# Fitting a minibinder to a plant 3-oxoacyl-[acyl-carrier-protein] reductase

A surface that mixes hydrocarbon with charge asks two things of a binder. Nonpolar side chains need close-fitting cover, while charged groups need either a polar partner or continued access to water. This site on the flowering-plant enzyme 3-oxoacyl-[acyl-carrier-protein] reductase poses that problem: valines, isoleucines and prolines lie beside glutamates, and an 87-residue minibinder meets them mainly with its β-strands.

Target sequence: EWSYESSAKPFIFFKIRSSTNIIHLIVNTEQGKIINIASVVGLVGNFGQANYSAAKAGVIGLTKTVAKEYASRNINVNAVAPGFIASDMTAKLGDDIEKKILGQVPLGRYGQPEEVAGVVEFLAINPAANYITGQVLTIDGGMVM

Starting binder sequence: MSSARISLKYIYEVGGKLYAVLVVFFKGNIFIFIVRLKRDKKTGKLSILYINQFQLTDKPMSEEDEEEFMRDLLKEVEEKIQEYEKQ

In silico complex, binder last:
């Protein structure tokens, strides 16, 4: 069940711990990589998701500050902001709800977890990502431009 | 044995280092694992050096679920890596 986060405190502490854990989990390279998981909802908001949107917007702000602070240590810090990604919860949606969701997505489909994994991999270990820091990369089928 | 579903997407090399990318489904959450591997020059077998875990979904897990997840995860990931190499 996907959930609206009803308390900013538990979510913020969890995401801060996750961001802190991610910050302490430097991919064993001299450059170090931190990738935070945000959401397009942190960029544009969504009806009924005030706490969740605030938490995800906070992750975006944190990403930028930590990127600036860790740049001198050659540590890249970025966020990935997924849109609608296929899951057990999306499989349970009715056709009408699914059509409304996908109507918001220019590519007309859910993203797959594997597509998000490819972007995380790129940011984490591909040398082409070494000049990327402080950025928020959306993976949302064009939902947010 | 485990309630986790693990899909290994690929193993590849960057700068002489081996990595595996896996998507892991566990009790309503989706995780991305980027696993640093080492090949034993004597045996040719792959072993895990470390796992970077990224939680894609935001469903909280109970302490019991987290313990189950961590207890079984390393062995299952190793099994998936060995299965991939046999292809």
């Amino acid at each position: 069940e996907w959930s609206y986060e009803s308390s900013a405190k538990p979510f913020i502490f969890f995401k801060i711990r996750s961001s802190t854990n991610i910050i302490h989990l430097i991919v064993n390279t001299e450059q170090g990589k931190i990738i935070n998981i945000a959401s397009v909802v942190g960029l544009v908001g969504n009806f009924g998701q005030a706490n969740y949107s605030a938490a995800k917007a906070g992750v975006i702000g944190l990403t930028k500050t930590v990127a600036k602070e860790y740049a001198s240590r050659n540590i890249n810090v970025n966020a990935v902001a997924p849109g609608f990604i296929a899951s057990d919860m999306t499989a349970k949606l009715g056709d009408d709800i699914e059509k409304k969701i996908l109507g918001q997505v220019p590519l007309g489909r859910y993203g797959q977890p594997e597509e998000v994994a490819g972007v995380v991999e790129f940011l984490a270990i591909n040398p082409a990502a070494n000049y990327i820091t402080g950025q928020v990369l959306t993976i949302d089928g064009g939902m947010v431009m | 044995m485990s309630s986790a579903r693990i899909s290994l997407k690929y193993i590849y090399e960057v700068g002489g280092k081996l990595y595996a990318v896996l998507v892991v489904f566990f009790k309503g959450n989706i995780f991305i694992f980027i696993v640093r591997l080492k090949r034993d020059k004597k045996t040719g077998k792959l072993s895990i050096l470390y796992i970077n875990q990224f939680q894609l979904t935001d469903k909280p897990m109970s302490e019991e679920d987290e313990e189950e997840f961590m207890r079984d995860l390393l062995k299952e990931v190793e099994e998936k890596i060995q299965e991939y190499e046999k292809q």

All structures and outcomes here come from computation rather than laboratory measurement. Each trial applies one or more swaps to the baseline, the best design so far, and is judged against it.

## Trial 1: I34F

The swap I34F, in the binder's third strand, sends computed binding sharply down. In the baseline, Ile34 rests against the target's Val120, Glu121 and Ile125. With phenylalanine, the model finds no reliable placement for the binder. Both side chains are nonpolar, so shape is the likely issue: a broad, rigid ring may not fit where a compact, branched chain does. Ile34 stays.

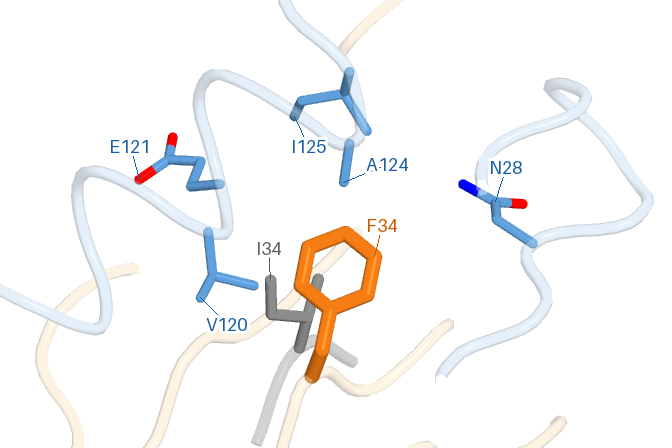
I34F near the target's Val120, Glu121 and Ile125, with the old side chain in gray, the new one in orange and target residues in blue. Only one of the repeated predictions is pictured each time, with dashes for its possible hydrogen bonds; the discussion ignores those that don't recur across predictions.

## Trial 2: L56N

L56N, in the loop after the binder's fourth strand, is computed to be strongly unfavorable. Leu56 nestles among the target's Pro82, Pro113 and Val116, and the variant has no dependable bound structure. Asparagine is close to leucine in size, but its amide needs hydrogen bonds that these nonpolar side chains cannot supply, which probably explains the loss. The swap is dropped.

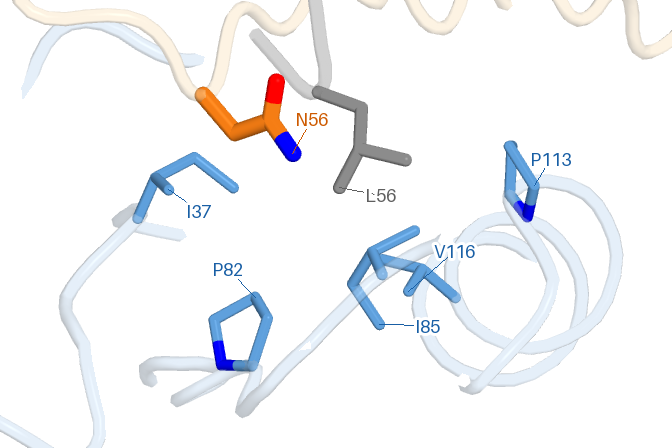
L56N beside the target's Pro82, Pro113 and Val116.

## Trial 3: Y50L, F54V, Q55Y and L56V

With Y50L, F54V, Q55Y and L56V in the binder's fourth strand and the following loop, the design is far less likely to bind, by the model. Originally Tyr50 meets the target's Asn28, Phe54 covers Ile35, Ile37 and Val120, Gln55 grazes Ile37, and Leu56 occupies its proline-lined spot. The variant cannot be placed with confidence. Shrinking both Phe54 and Leu56 may leave nonpolar surface uncovered, but no swap can be blamed individually, and none is kept.

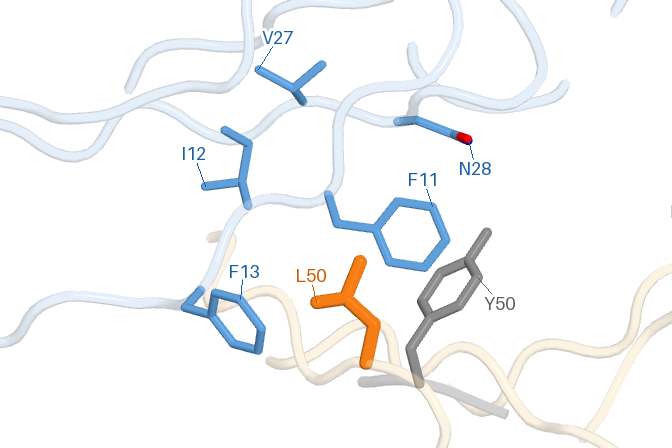
Y50L with the target's Phe11, Val27 and Asn28.

## Trial 4: K9R

K9R, in the binder's first strand, leaves computed binding about level. Lys9 lies against the target's Glu114 and forms a salt bridge with it. Arginine keeps the contact without the bridge, and the binder's Leu56 loses touch with target Pro82. The indifferent result suggests that this particular bridge contributes little. The baseline retains lysine.

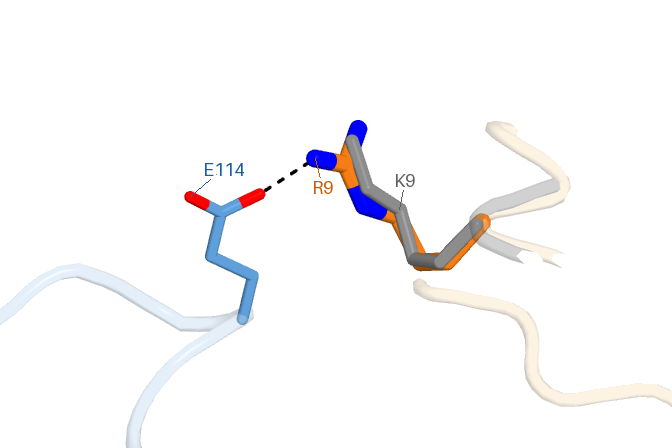
K9R next to the target's Glu114.

## Trial 5: D58F

Computed binding falls steeply with D58F, in the loop beyond the binder's fourth strand. Asp58 sits against the target's Tyr52, hydrogen-bonds to it and forms a salt bridge with target Lys56. Phenylalanine touches the target's Ile22 and Lys56 but can make neither polar bond. A new salt bridge from binder Arg5 to target Asp88 does not make up the difference. This spot appears to need the carboxylate, so Asp58 remains.

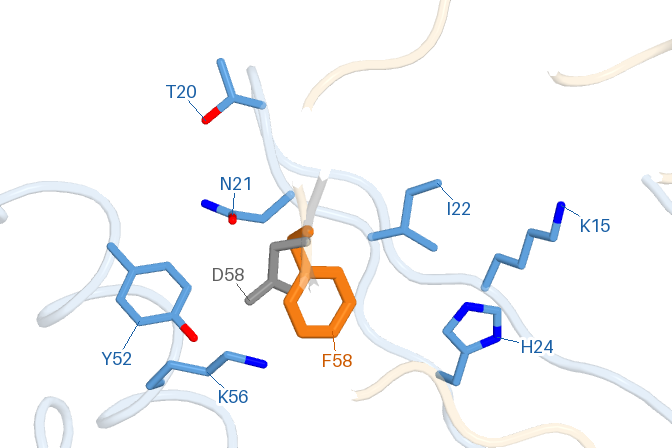
D58F among the target's Ile22, Tyr52 and Lys56.

## Trial 6: I30T, I34F, Y50A and Q55I

The combination of I30T, I34F, Y50A and Q55I, in the binder's third and fourth strands, is computed to be highly unfavorable. It alters Ile30, which contacts the target's Ser87 and Pro113, along with the residues facing Val120, Asn28 and Ile37. No trustworthy complex emerges. I34F alone already had this effect, so the trial says little about the other swaps. All are discarded.

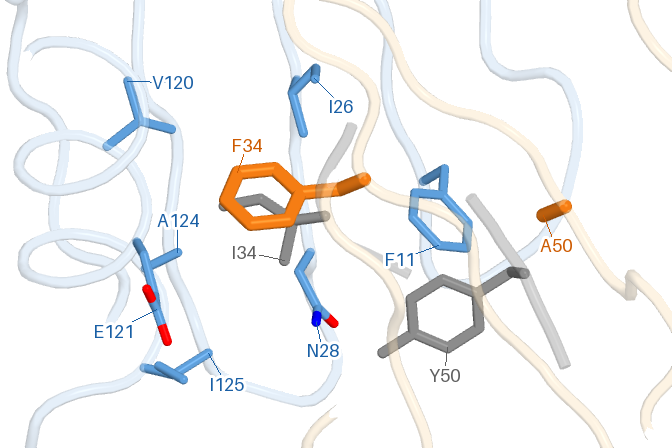
I34F and Y50A with the target's Asn28, Val120, Glu121 and Ile125.

## Trial 7: L56M

L56M, back in the loop, makes the design less likely to bind, by the model. Methionine preserves leucine's contacts with the target's Pro113 and Val116 but trades Pro82 for Ile85. The penalty is milder than with asparagine. Nonpolar character therefore seems necessary, with leucine's branched shape fitting better than a flexible, linear chain. Leu56 is retained.

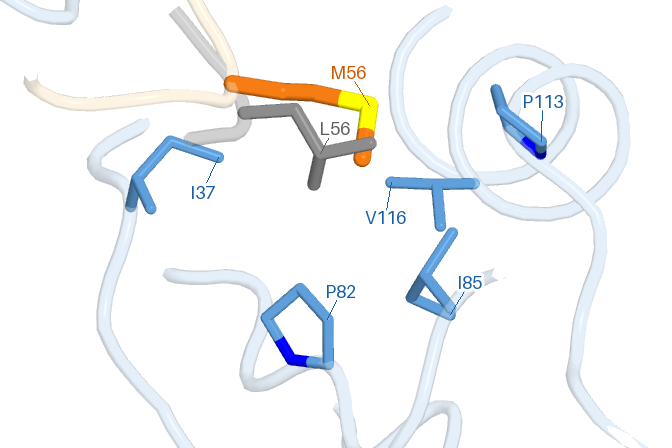
L56M with the target's Pro82, Ile85, Pro113 and Val116.

## Trial 8: Y19M

Y19M, in the binder's second strand, lowers computed binding. Tyrosine and methionine both reach the target's Ile125, but in the variant the binder's Val14 no longer touches target Pro127. The flat ring may cover Ile125 better or help support the neighboring strand. The baseline keeps Tyr19.

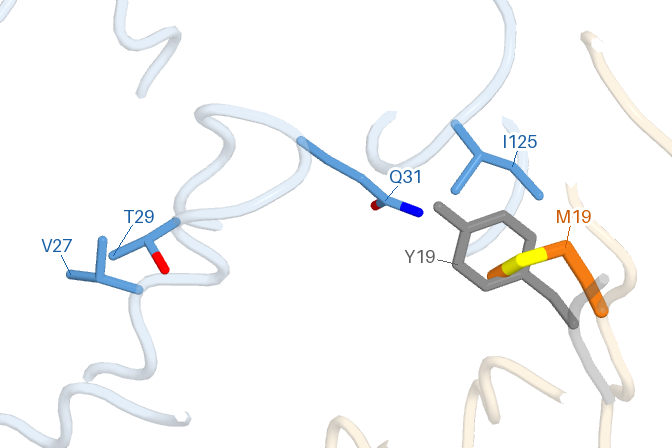
Y19M beside the target's Ile125.

## Trial 9: I34H

I34H, in the third strand, brings a large drop in computed binding. As with phenylalanine, the model cannot settle on a bound arrangement. Histidine puts a polar ring where isoleucine met the target's Val120, Glu121 and Ile125. Taken together, the ring swaps suggest that this space suits a branched aliphatic side chain, and Ile34 stays.

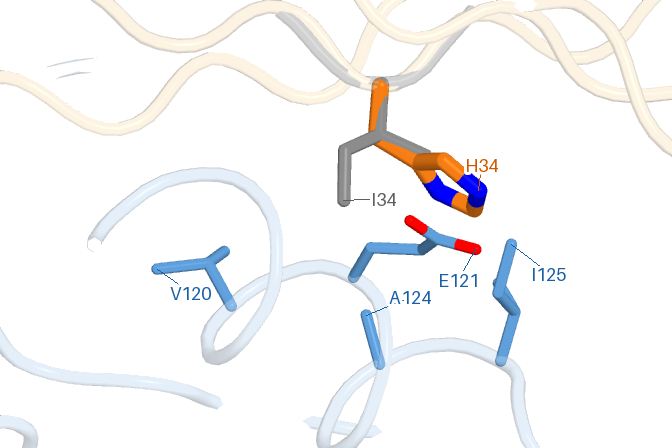
I34H laid onto the earlier design's pose, with the target's Val120, Glu121, Ala124 and Ile125.

## Trial 10: Y12R

Y12R, in the binder's first strand, raises computed binding. Tyr12 hydrogen-bonds to the target's Glu121 and leans on both it and Ile125. Arginine forms a salt bridge with Glu121 instead. The charge pairing apparently outweighs the loss of Ile125 contact, both here and at binder Ile34. Y12R enters the baseline.

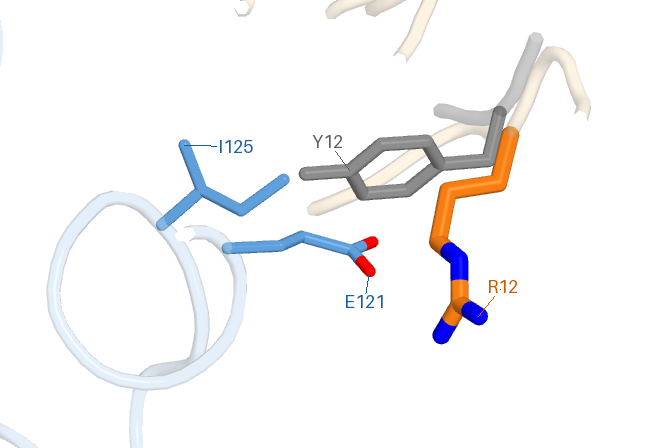
Y12R with the target's Glu121 and Ile125.

## Trial 11: K9Y

K9Y, also in the first strand, is computed to be favorable. Lys9 was touching the target's Glu114, whereas tyrosine has no persistent partner on the target. The binder repositions: its Ser7 now hydrogen-bonds to Glu114, its Leu8 rests against that residue, and its Ile32 reaches target Val120. The benefit may thus be indirect, perhaps because tyrosine, a good strand former, helps seat its neighbors. K9Y is carried forward.

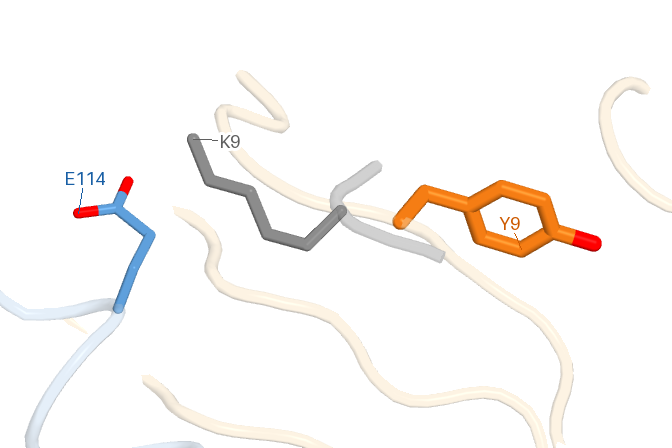
K9Y near the target's Glu114.

## Trial 12: G15E

With G15E, in the loop after the binder's first strand, the design is about as likely to bind as before, by the model. Gly15 has no lasting target contact, while glutamate reaches the target's Pro127 as the binder adjusts its position. Proline offers a carboxylate no charge partner, which may be why the added contact brings nothing. Glycine stays.

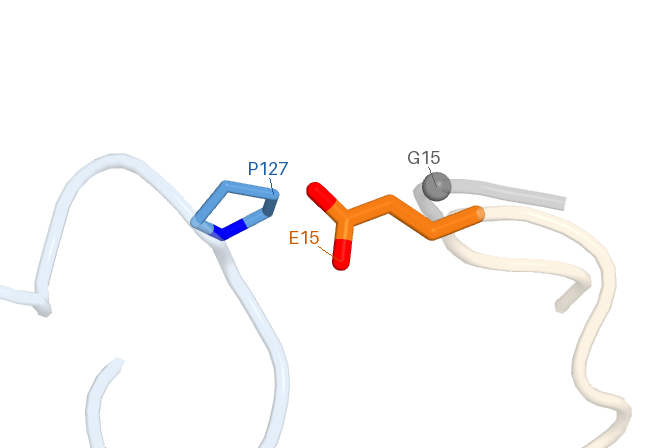
G15E beside the target's Pro127.

## Trial 13: V23K, I30L, L49F and E78F

Computed binding goes far down with V23K, I30L and L49F, in the binder's second, third and fourth strands, plus E78F in its helix. Lys23 keeps valine's contact with the target's Pro113 but loses Glu114, despite the opposite charge. Leu30 keeps Pro113 but loses Ser87. Position 49 only brushes the target before and after, and position 78 stays clear.

The binder also moves, breaking the contacts of its Ser7 and Leu8 with Glu114 and loosening Arg12's fit against Glu121. That disruption may explain the result, though it cannot be traced to one swap. The set is rejected.

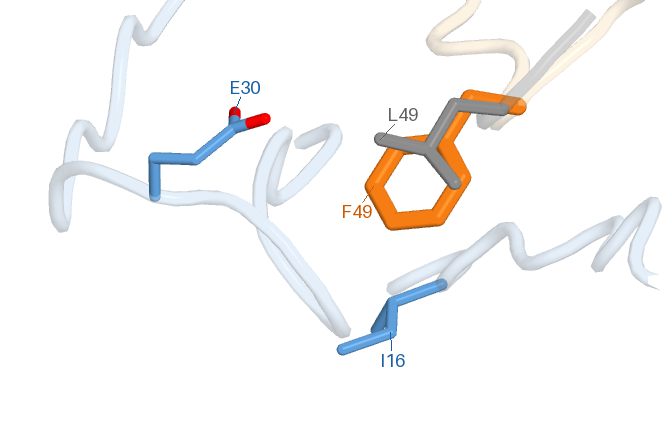
L49F with the target's Ile16 and Glu30.

## Trial 14: I51L

I51L, in the binder's fourth strand, is computed to be roughly neutral. Ile51 only skims the target's Leu25, and leucine makes no consistent contact in the repositioned complex. Exchanging similar side chains at the interface's margin plausibly matters little. The baseline is unchanged.

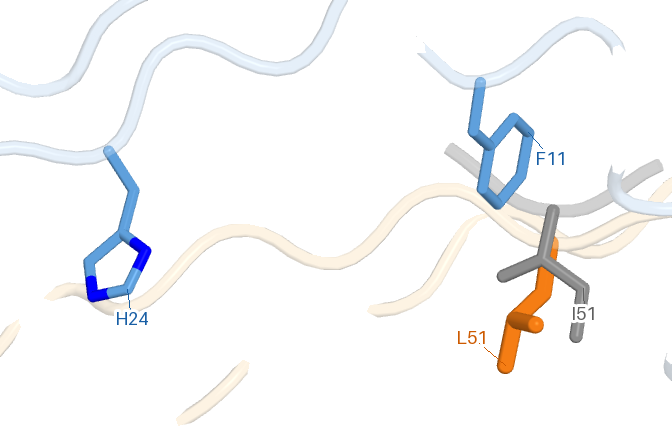
I51L near the target's Phe11 and His24.

## Trial 15: S7R, L8V, Y50E and Q53V

S7R and L8V in the binder's first strand, with Y50E and Q53V in its fourth, make the design more likely to bind, by the model. Arg7 replaces serine's hydrogen bond to the target's Glu114 with a salt bridge. The other swaps give up target contacts: position 8 leaves Glu114, position 50 leaves Leu25 and Glu30, and position 53 leaves Phe11.

As the binder resettles, its Tyr9 meets Glu114, Val21 reaches Ala117, and Leu56 regains Pro82. Its Val14 and Ile30 release Pro127 and Ser87, respectively, and Arg12 lies less closely against Glu121. The new bridge is an appealing explanation, but nothing isolates it. All four swaps join the baseline.

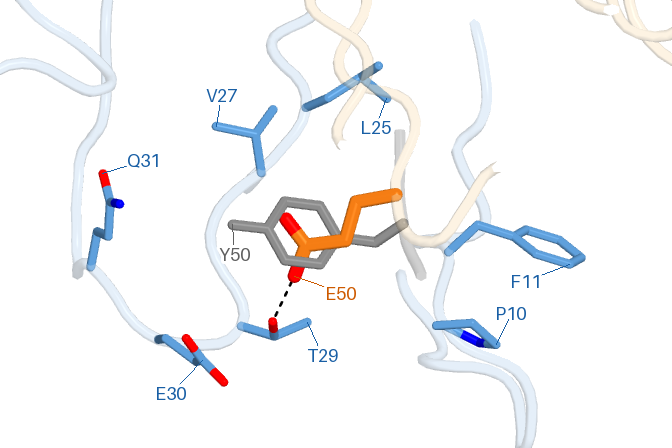
Y50E with the target's Phe11, Leu25 and Glu30.

## Trial 16: V21T

V21T, in the binder's second strand, hardly moves computed binding. Val21 touches the target's Ala117 and Glu121. Similarly shaped threonine keeps Ala117 and hydrogen-bonds to Glu121, while a change in pose brings binder Val14 to target Asn126. The new bond may only repay the cost of taking a hydroxyl out of water. Val21 remains.

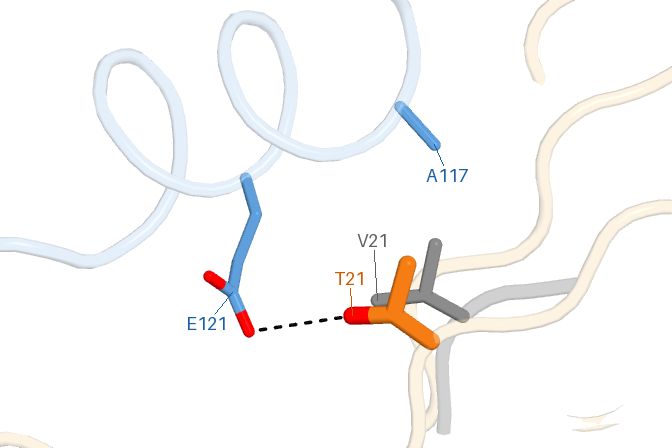
V21T with the target's Ala117 and Glu121.

## Trial 17: I30L, L49I, E50N and F54I

I30L, L49I, E50N and F54I, in the binder's third and fourth strands, are together computed to be very unfavorable. Leu30 still meets the target's Pro113, and positions 49 and 50 stay off the target. Ile54 keeps phenylalanine's contacts with Ile37 and Val120 but exchanges Ile35 for Ile26.

The binder's Ile32 gains Val120 in the altered pose, but its Val21, Phe25 and Leu56 lose Ala117, Pro113 and Pro82, respectively. Removing the ring could unsettle this packing, although I30L also appeared in Trial 13 and cannot be ruled out. None is adopted.

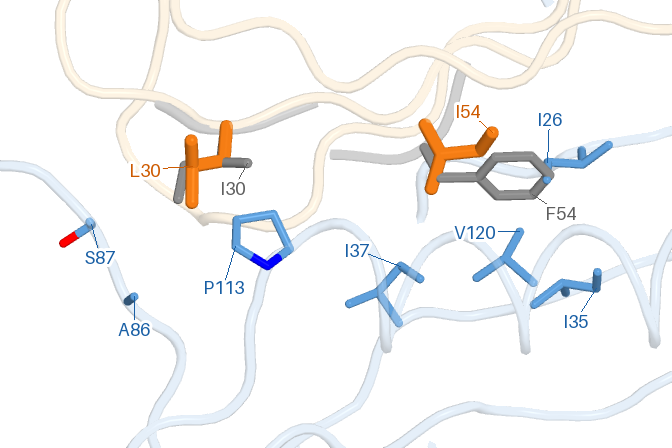
F54I and I30L with the target's Ile26, Ile35, Ile37, Pro113 and Val120.

## Trial 18: I34Q, N52D, F54Y and M70Q

Computed binding declines with I34Q, N52D and F54Y in the binder's third and fourth strands and M70Q in its helix. Gln34 only grazes the stretch from target Val120 to Ile125 that isoleucine covered. Asp52 loses asparagine's faint contacts with target Leu25 and Asn28, and Gln70 abandons methionine's contact with Phe13. Tyr54 preserves phenylalanine's partners.

The binder shifts, so that its Ile30 regains Ser87, Leu56 trades Pro82 for Ile37, and Val21 leaves Ala117. Making nonpolar contact residues polar is a plausible cause, though the individual effects are unresolved. The baseline stands.

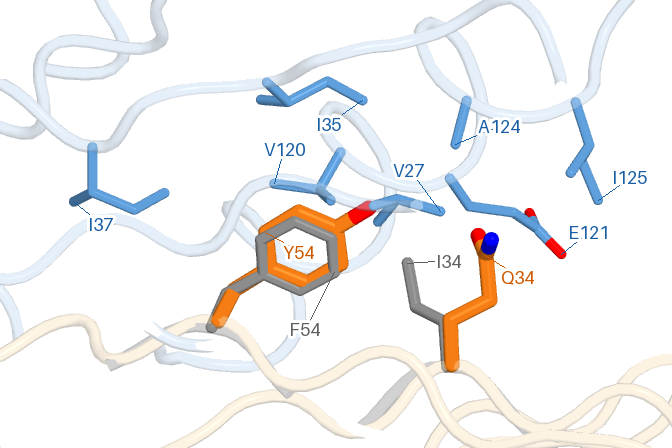
F54Y and I34Q with the target's Ile35, Ile37, Val120, Glu121 and Ile125.

## What this target wants from a binder

The best design comes from Trial 15 and carries S7R, L8V, K9Y, Y12R, Y50E and Q53V. Its predicted binding is far better than the starting design's, and the model is confident in the interface.

Final binder sequence: MSSARIRVYYIREVGGKLYAVLVVFFKGNIFIFIVRLKRDKKTGKLSILEINVFQLTDKPMSEEDEEEFMRDLLKEVEEKIQEYEKQ

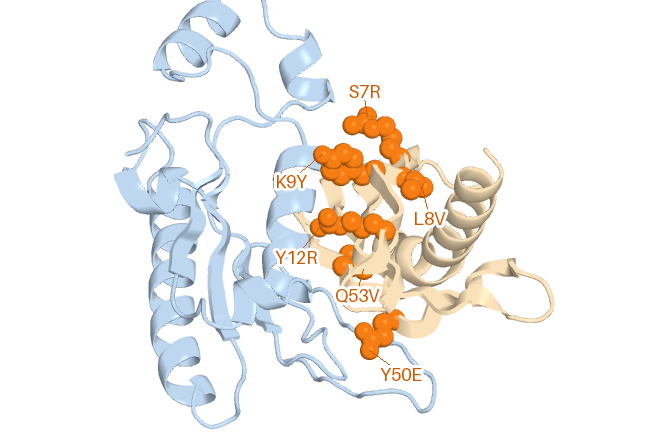
The final complex, with the target in pale blue, the binder in pale orange and side chains that differ from the start as orange spheres.

The predictions favor a closely fitted nonpolar center. Binder position 34 prefers isoleucine against the target's Val120 and Ile125, position 56 prefers leucine among Pro82, Pro113 and Val116, and position 19 prefers tyrosine to methionine over Ile125. Phe54 covers the target's Ile35, Ile37 and Val120 and seems worth keeping, although it was changed only in combinations. The binder's Val21, Val23, Phe25, Ile30 and Ile32 complete this surface.

Around that center, the predictions favor well-placed charges: binder Arg12 with target Glu121, and binder Asp58 with target Tyr52 and Lys56. The binder's Arg7 and Arg5 also pair with the target's Glu114 and Asp88, though their separate contributions are untested. Position 9 does better with tyrosine than with a positive charge, so proximity to a glutamate is not enough to call for one.

The changes to avoid, by the model, are rings at binder position 34, a polar or unbranched replacement for Leu56, and a nonpolar side chain in place of Asp58. Extra contacts count for little in these predictions unless their shape and chemistry suit the target and leave the central packing intact.